# Designing a minibinder for 6-carboxy-5,6,7,8-tetrahydropterin synthase

The target is 6-carboxy-5,6,7,8-tetrahydropterin synthase from Armatimonadota.

Target sequence: MFEIRVEKTIACAHRLFDYNGPCEELHGHNYRIEVAYAGTELDRFGMLIDFTDVKRVFNGVLETLDHKYLNDLPAFKDLSPSAENIAKHVYDELKRETFERGTLVSVSVWETPTQVAVYRE

Starting binder: GSELEEFLEYLKRAARENPEVRDTAELMIDLIDKFLEEKGYSEEEVLEMMESFLNSDLDDGEAELYRENLGEEYLEELFEFFPELEEQIRR

All structures and effects of sequence changes described here are computer predictions, not measurements.

## Helices 2 and 3 along the target's strands

Q: Binder Ser52 hydrogen-bonds to the backbone of target Leu26, and binder Phe53 nestles against target Ala13, Leu26, His27 and Gly28. Any binding penalty from Ser52Lys with Phe53Leu?

A: Yes, a large predicted penalty, with no reliable placement on the target. Leucine may underfill the ring's space, or lysine may not fit where serine sits.

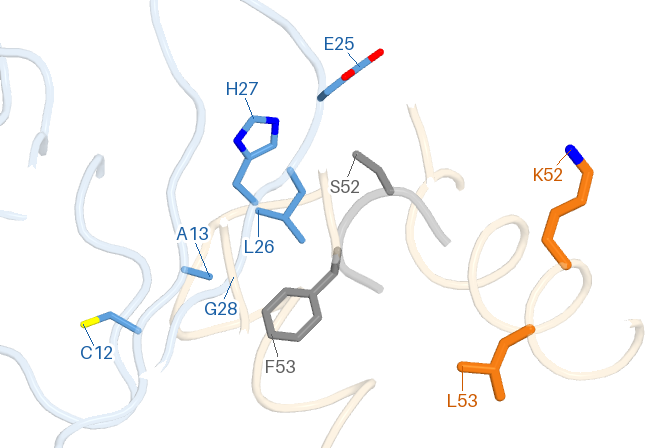
Phe53Leu and Ser52Lys, overlaid on the earlier pose near target Ala13 and Leu26 to Gly28, with old side chains gray, new ones orange and target residues blue. Each close-up shows one of several predicted models, with close polar atoms joined by dashes; a bond that most other predictions lack is treated as absent in the text.

Q: Binder Thr24 grazes target Asn30, while binder Ser56 rests on target His27 and hydrogen-bonds to the Gly28 backbone. True or false: Thr24Ala with Ser56His changes binding very little.

A: False; predicted binding deteriorates, and the variant's position is uncertain. Histidine may crowd a spot suited to serine, though Thr24Ala could contribute.

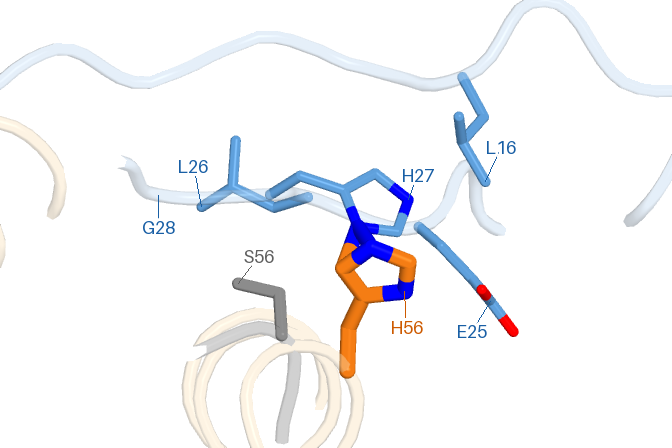
Ser56His beside target Leu26, His27 and Gly28.

Q: Binder Ser52 bonds to the target's Leu26 backbone, and binder Asp60 to target His29. If built, would a Ser52Leu, Asp60Gln variant beat the starting design?

A: Probably not; they are predicted to be about even. The binder sits differently, with Leu52 against target Gly28 and Gln60 against target Thr9. New packing may offset the lost hydrogen bonds. The starting design stays.

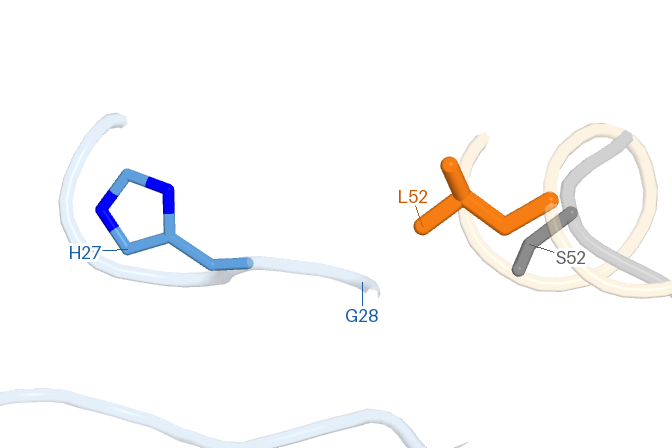
Ser52Leu near target His27 and Gly28, with the old binder overlaid on the new pose.

Q: Binder Leu27 lies against target Ala11, Cys12 and His67, and binder Lys39 forms a salt bridge with target Asp72. How does predicted affinity change with Leu27Phe and Lys39Phe?

A: It falls sharply, and no dependable complex emerges. A rigid ring may be too bulky at position 27, and one at 39 cannot pair with a charge. Either could be responsible.

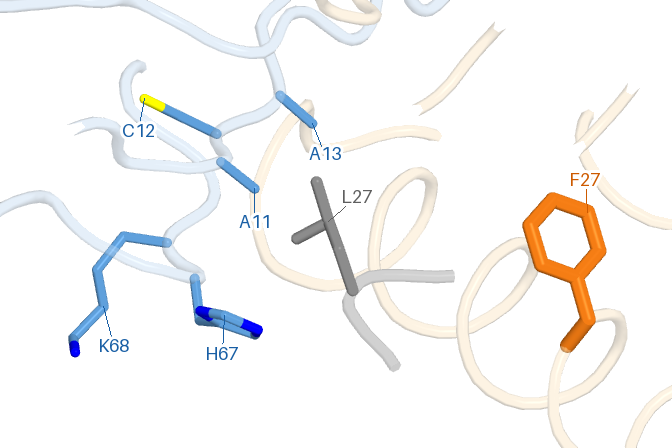
Leu27Phe, overlaid on the earlier pose near target Ala11, Cys12 and His67.

Q: Binder Asp57, on helix 3, only brushes target Gly28. Does Asp57Val improve, impair or maintain binding?

A: It is predicted to improve it. Valine settles against Gly28. Glycine leaves its backbone exposed, and a compact nonpolar group probably covers it more easily than a carboxylate that prefers water. This variant becomes the best design so far.

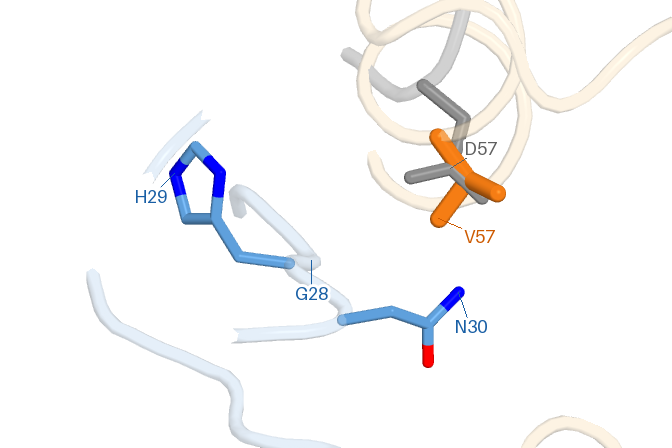
Asp57Val beside target Gly28, His29 and Asn30.

## Around target His67 and Leu26

Q: Binder Asp23 rests on target His67 and bonds to it through its own backbone, while binder Asp30 hardly reaches it. Do Asp23Tyr and Asp30Asn weaken or strengthen the grip?

A: They weaken it in the prediction. Tyr23 keeps the His67 contacts, lies against target Ile10 and Ala11, and hydrogen-bonds to Asp66 and the Thr9 and Ala11 backbones. The binder's new Asn30 stays marginal. These added contacts do not explain the decline.

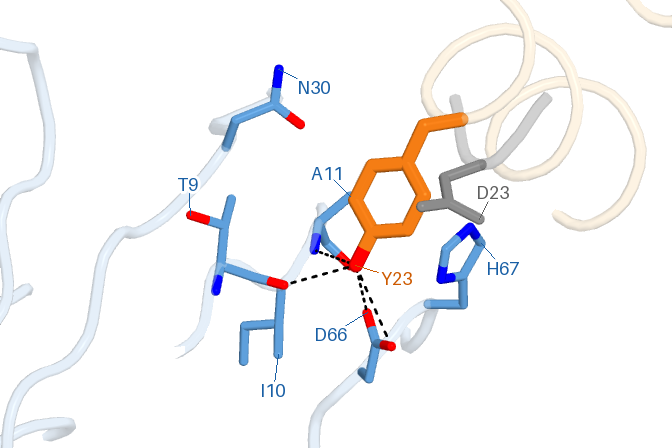
Asp23Tyr among target Thr9, Ile10, Ala11, Asp66 and His67.

Q: Binder Glu26 skims target His67, and binder Phe35 lies against target Leu26 and Tyr69. Any binding penalty from Glu26Ser with Phe35Arg?

A: Yes, a heavy one is predicted, with no trustworthy docking. Arginine brings a charge to a greasy patch near target Arg15, a plausible cause, although Glu26Ser is not tested alone.

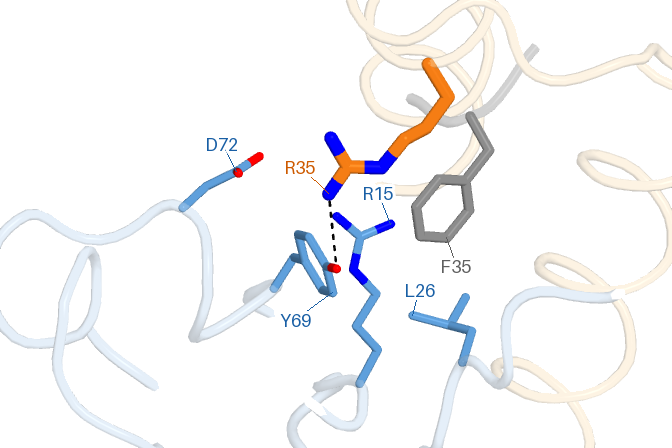
Phe35Arg near target Arg15, Leu26, Tyr69 and Asp72.

Q: Binder Asp30 sits at the fringe of target His67, and binder Asn69 has no stable target contact. True or false: Asp30Ile with Asn69His changes binding very little.

A: False; predicted binding improves. Ile30 now leans on target His67, while binder His69 makes no lasting contact. Nonpolar cover for the target's ring is the likelier reason, but the swaps are not separated. Both join Val57 in the best design so far.

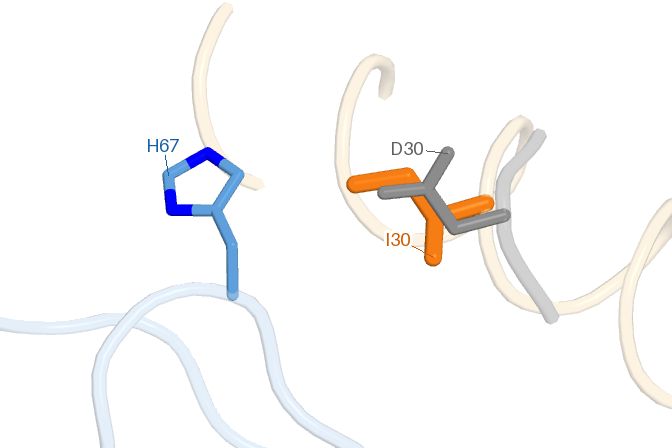
Asp30Ile beside target His67.

Q: Binder Glu26 now hydrogen-bonds to target His67, and binder Met49 touches target Leu26. If built, would a Glu26Gln, Met49Ile variant beat the best design so far?

A: Probably not; it is predicted to fall far short. Gln26 loses the hydrogen bond, though Ile49 still meets target Leu26. Binder Thr24 also loses a bond to target Asn30, and binder Lys39 leaves target Tyr69. The missing charge or isoleucine's branched shape may unsettle the fit.

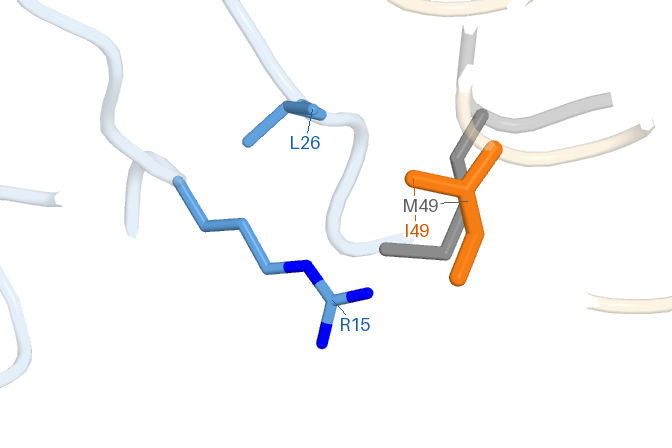
Met49Ile near target Arg15 and Leu26.

## Target His29 and Asn30, and the Leu26 patch

Q: Binder Asp60 hydrogen-bonds to target His29 and touches Thr112, while binder Gln88 has no steady contact. How does predicted affinity change with Asp60Asn and Gln88Met?

A: It holds about steady. Asn60 keeps both contacts and Met88 gains none, suggesting that position 60 can do its job without a charge. Neither swap is kept.

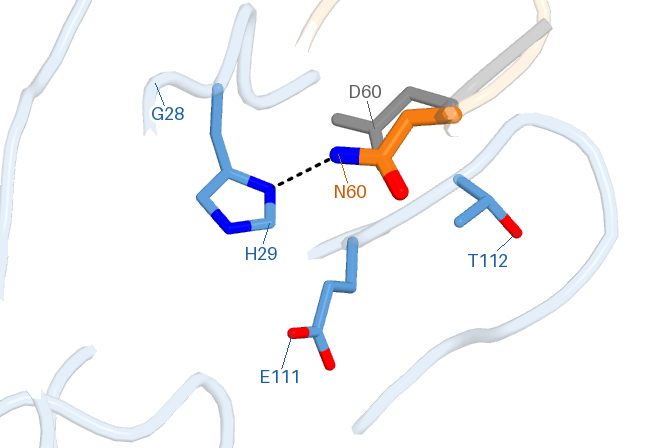
Asp60Asn near target His29 and Thr112.

Q: Binder Phe35 covers target Leu26 and Tyr69, and binder Asp60 meets target His29 and Thr112. Does Phe35Leu with Asp60Glu improve, impair or maintain binding?

A: It is predicted to impair it severely. Glu60 preserves its contacts and adds packing against His29. Leu35, however, only brushes target Arg15 and Leu26, and both it and binder Lys39 lose target Tyr69. The missing ring is the stronger suspect.

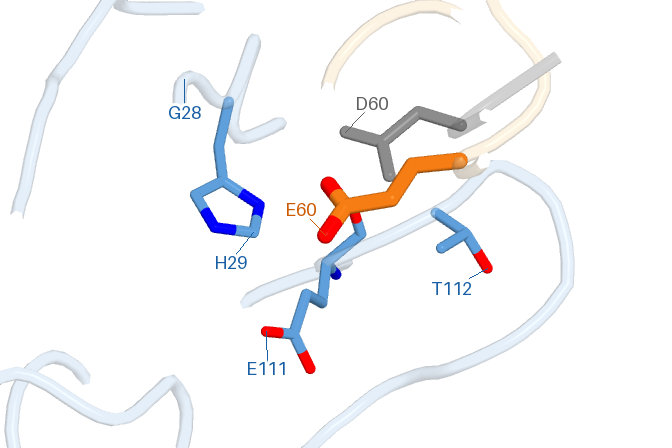
Asp60Glu near target His29 and Thr112.

Q: Binder Glu62, on helix 4, rests against target Asn30 and hydrogen-bonds to it. Does Glu62Met weaken or strengthen the grip?

A: Neither; the modelled grip is essentially unchanged. Methionine scarcely reaches Asn30, so that hydrogen bond seems to contribute little. The swap is not carried forward.

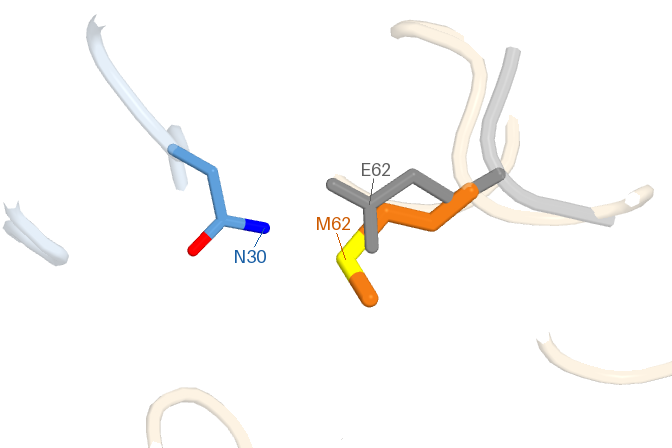
Glu62Met beside target Asn30.

Q: Binder Phe35 spans target Leu26 and Tyr69, and binder Glu62 bonds to target Asn30. Any binding penalty from Phe35Ala with Glu62Lys?

A: Yes, a steep predicted penalty, and the binder finds no convincing position. Since position 62 tolerates methionine, a gap left by Phe35 is the likelier cause, though the charge reversal may also matter.

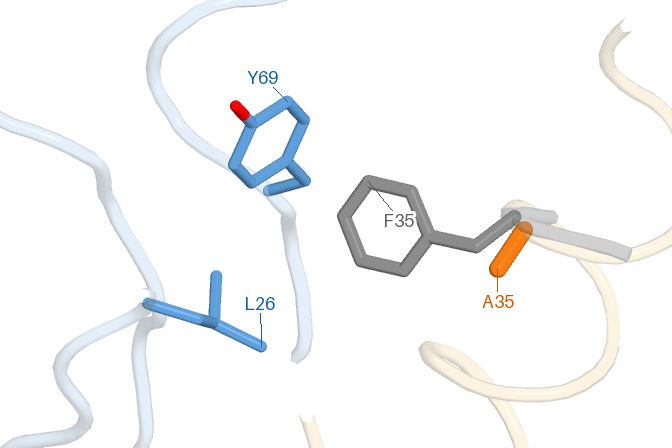
Phe35Ala, overlaid on the earlier pose near target Leu26 and Tyr69.

## From target Arg15 to Tyr69 and Asp72

Q: Binder Tyr41, in a loop, hydrogen-bonds to target Arg15. Binder Phe53 contacts target Ala13, Leu26, His27 and Gly28, with a backbone-to-backbone bond to Leu26. True or false: Tyr41Asp with Phe53Trp changes binding very little.

A: False; predicted binding deteriorates greatly. Asp41 makes no stable contact, and Trp53 loses His27 and the backbone bond. Binder Leu31, Lys39 and Val57 come away from target Ala13, Tyr69 and Gly28, respectively. Aspartate is probably too short to replace tyrosine, and tryptophan may wedge the surfaces apart.

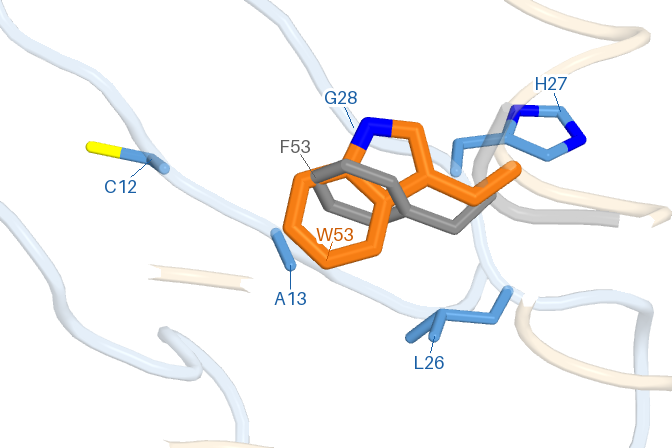
Phe53Trp among target Ala13, Leu26, His27 and Gly28.

Q: Binder Glu38 lies near the like charge of target Asp72, and binder Met49 touches target Leu26. If built, would a Glu38Tyr, Met49Gln variant beat the best design so far?

A: Probably not; it is predicted to fall short. Tyr38 just grazes Asp72, while Gln49 keeps Leu26 and hydrogen-bonds to target Arg15. Placing a polar amide against leucine may cost more than the new bond and reduced repulsion repay.

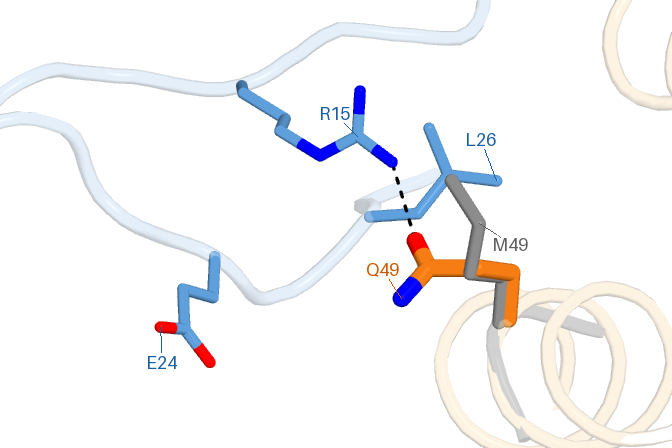
Met49Gln near target Arg15 and Leu26.

Q: Binder Lys34 lies along target Tyr69 and forms a salt bridge with Asp72, while binder Met49 meets target Leu26. How does predicted affinity change with Lys34Arg and Met49Tyr?

A: It falls. Arg34 keeps both contacts, and Tyr49 touches target Glu24 and Leu26 and bonds to the Pro22 backbone. But binder Lys39 loses Tyr69 and Asp72, and binder Glu38 moves away from Asp72. Either larger side chain may displace this end of helix 2.

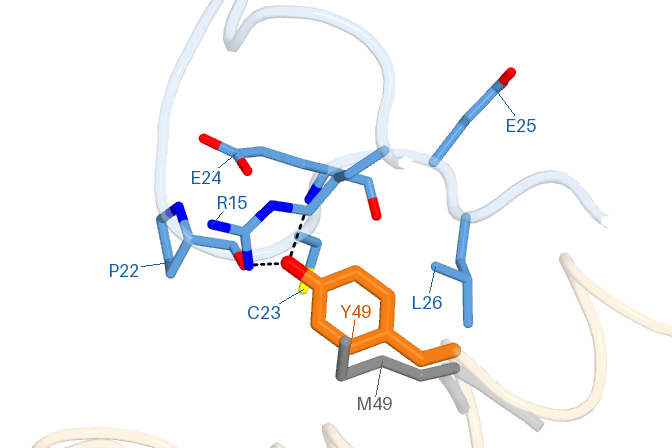
Met49Tyr near target Pro22, Glu24 and Leu26.

Q: Binder Lys34 engages target Tyr69 and Asp72, and binder Ser56 meets target His27 and the Gly28 backbone. Does Lys34Asn with Ser56Asp improve, impair or maintain binding?

A: It is predicted to impair it greatly. Asn34 hydrogen-bonds to Asp72 but leaves Tyr69. Asp56 retains serine's contacts and adds a bond to His27, yet binder Thr24 loses its bond to target Asn30 and binder Asp60 leaves target Thr112. Uncovering Tyr69 or burying a charge at 56 could be the cause.

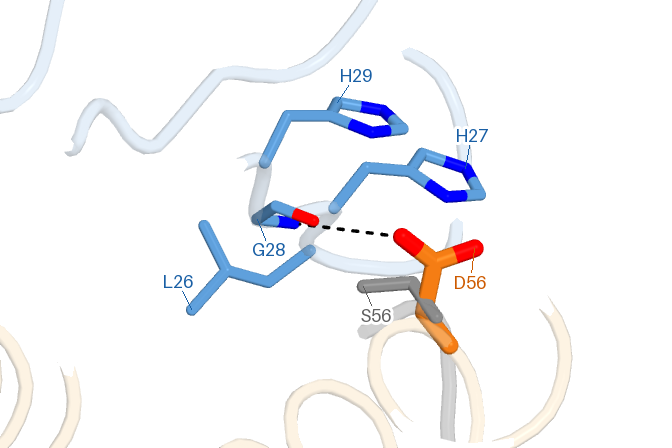
Ser56Asp near target His27 and Gly28.

Q: Binder Leu11, on helix 1, has no steady target contact, while binder Lys34 touches target Tyr69 and pairs with Asp72. Do Leu11Val and Lys34Leu weaken or strengthen the grip?

A: They strengthen it in the prediction. Leu34 gives up the salt bridge but stays against Tyr69, and binder Glu38 no longer sits near Asp72. Nonpolar packing may matter more than charge at position 34, although Val11, still out of contact, could help indirectly. Both swaps enter the best design so far.

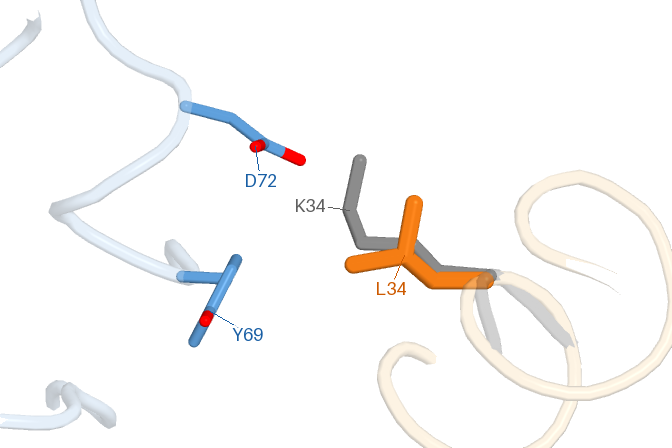
Lys34Leu beside target Tyr69 and Asp72.

Q: Binder Tyr41 hydrogen-bonds to target Arg15. Any binding penalty from Tyr41Arg?

A: Yes, a large one is predicted. Arg41 puts a positive charge beside Arg15. Binder Glu38 gains a salt bridge with Arg15, but binder Lys39 loses target Tyr69 and Asp72, and binder Glu62 loses its packing against target Asn30. Repulsion and the lost tyrosine bond probably disturb the fit.

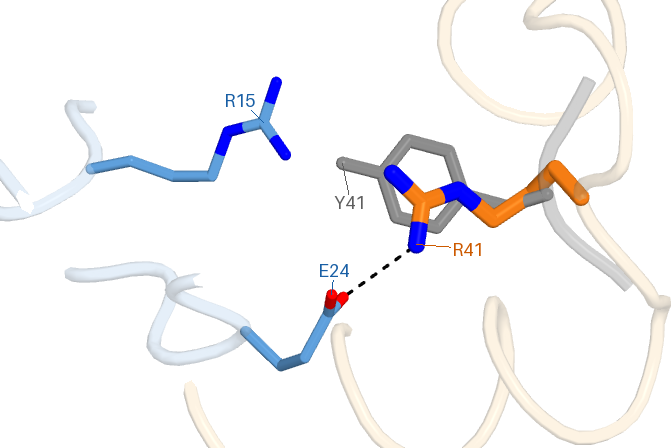
Tyr41Arg near target Arg15 and Glu24.

## What this target wants

The best design overall carries Leu11Val, Asp30Ile, Lys34Leu, Asp57Val and Asn69His. It is predicted to bind far better than the start, with a confidently modelled interface.

Final binder: GSELEEFLEYVKRAARENPEVRDTAELMIILIDLFLEEKGYSEEEVLEMMESFLNSVLDDGEAELYREHLGEEYLEELFEFFPELEEQIRR

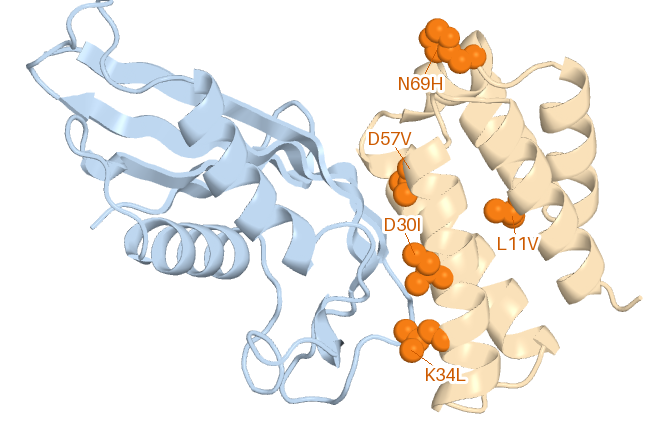
The final complex, with the target pale blue, the binder pale orange and the changed side chains as orange spheres.

The predictions favor nonpolar side chains on binder helices 2 and 3: Leu27 and Ile30 against target His67, Leu31 against Ala13, Leu34 against Tyr69, and Val57 against Gly28. Only Val57's benefit is shown on its own.

Around target Leu26, they favor keeping binder Phe35, Met49 and Phe53. Every variant replacing one of these fares worse, although each also carries a second swap.

The favored polar contacts are binder Tyr41 with target Arg15, Lys39 with Asp72, Glu26 with His67, and a small Ser56 with the Gly28 backbone. Binder positions 60 and 62 appear more forgiving, and neither seems to need its negative charge.

The predictions argue against a positive charge facing target Arg15 and, less conclusively, against extra bulk at binder positions 27, 53 and 56. They also caution against chasing hydrogen bonds, since several variants gain one and still lose predicted affinity, often while binder Lys39 or other established contacts slip away.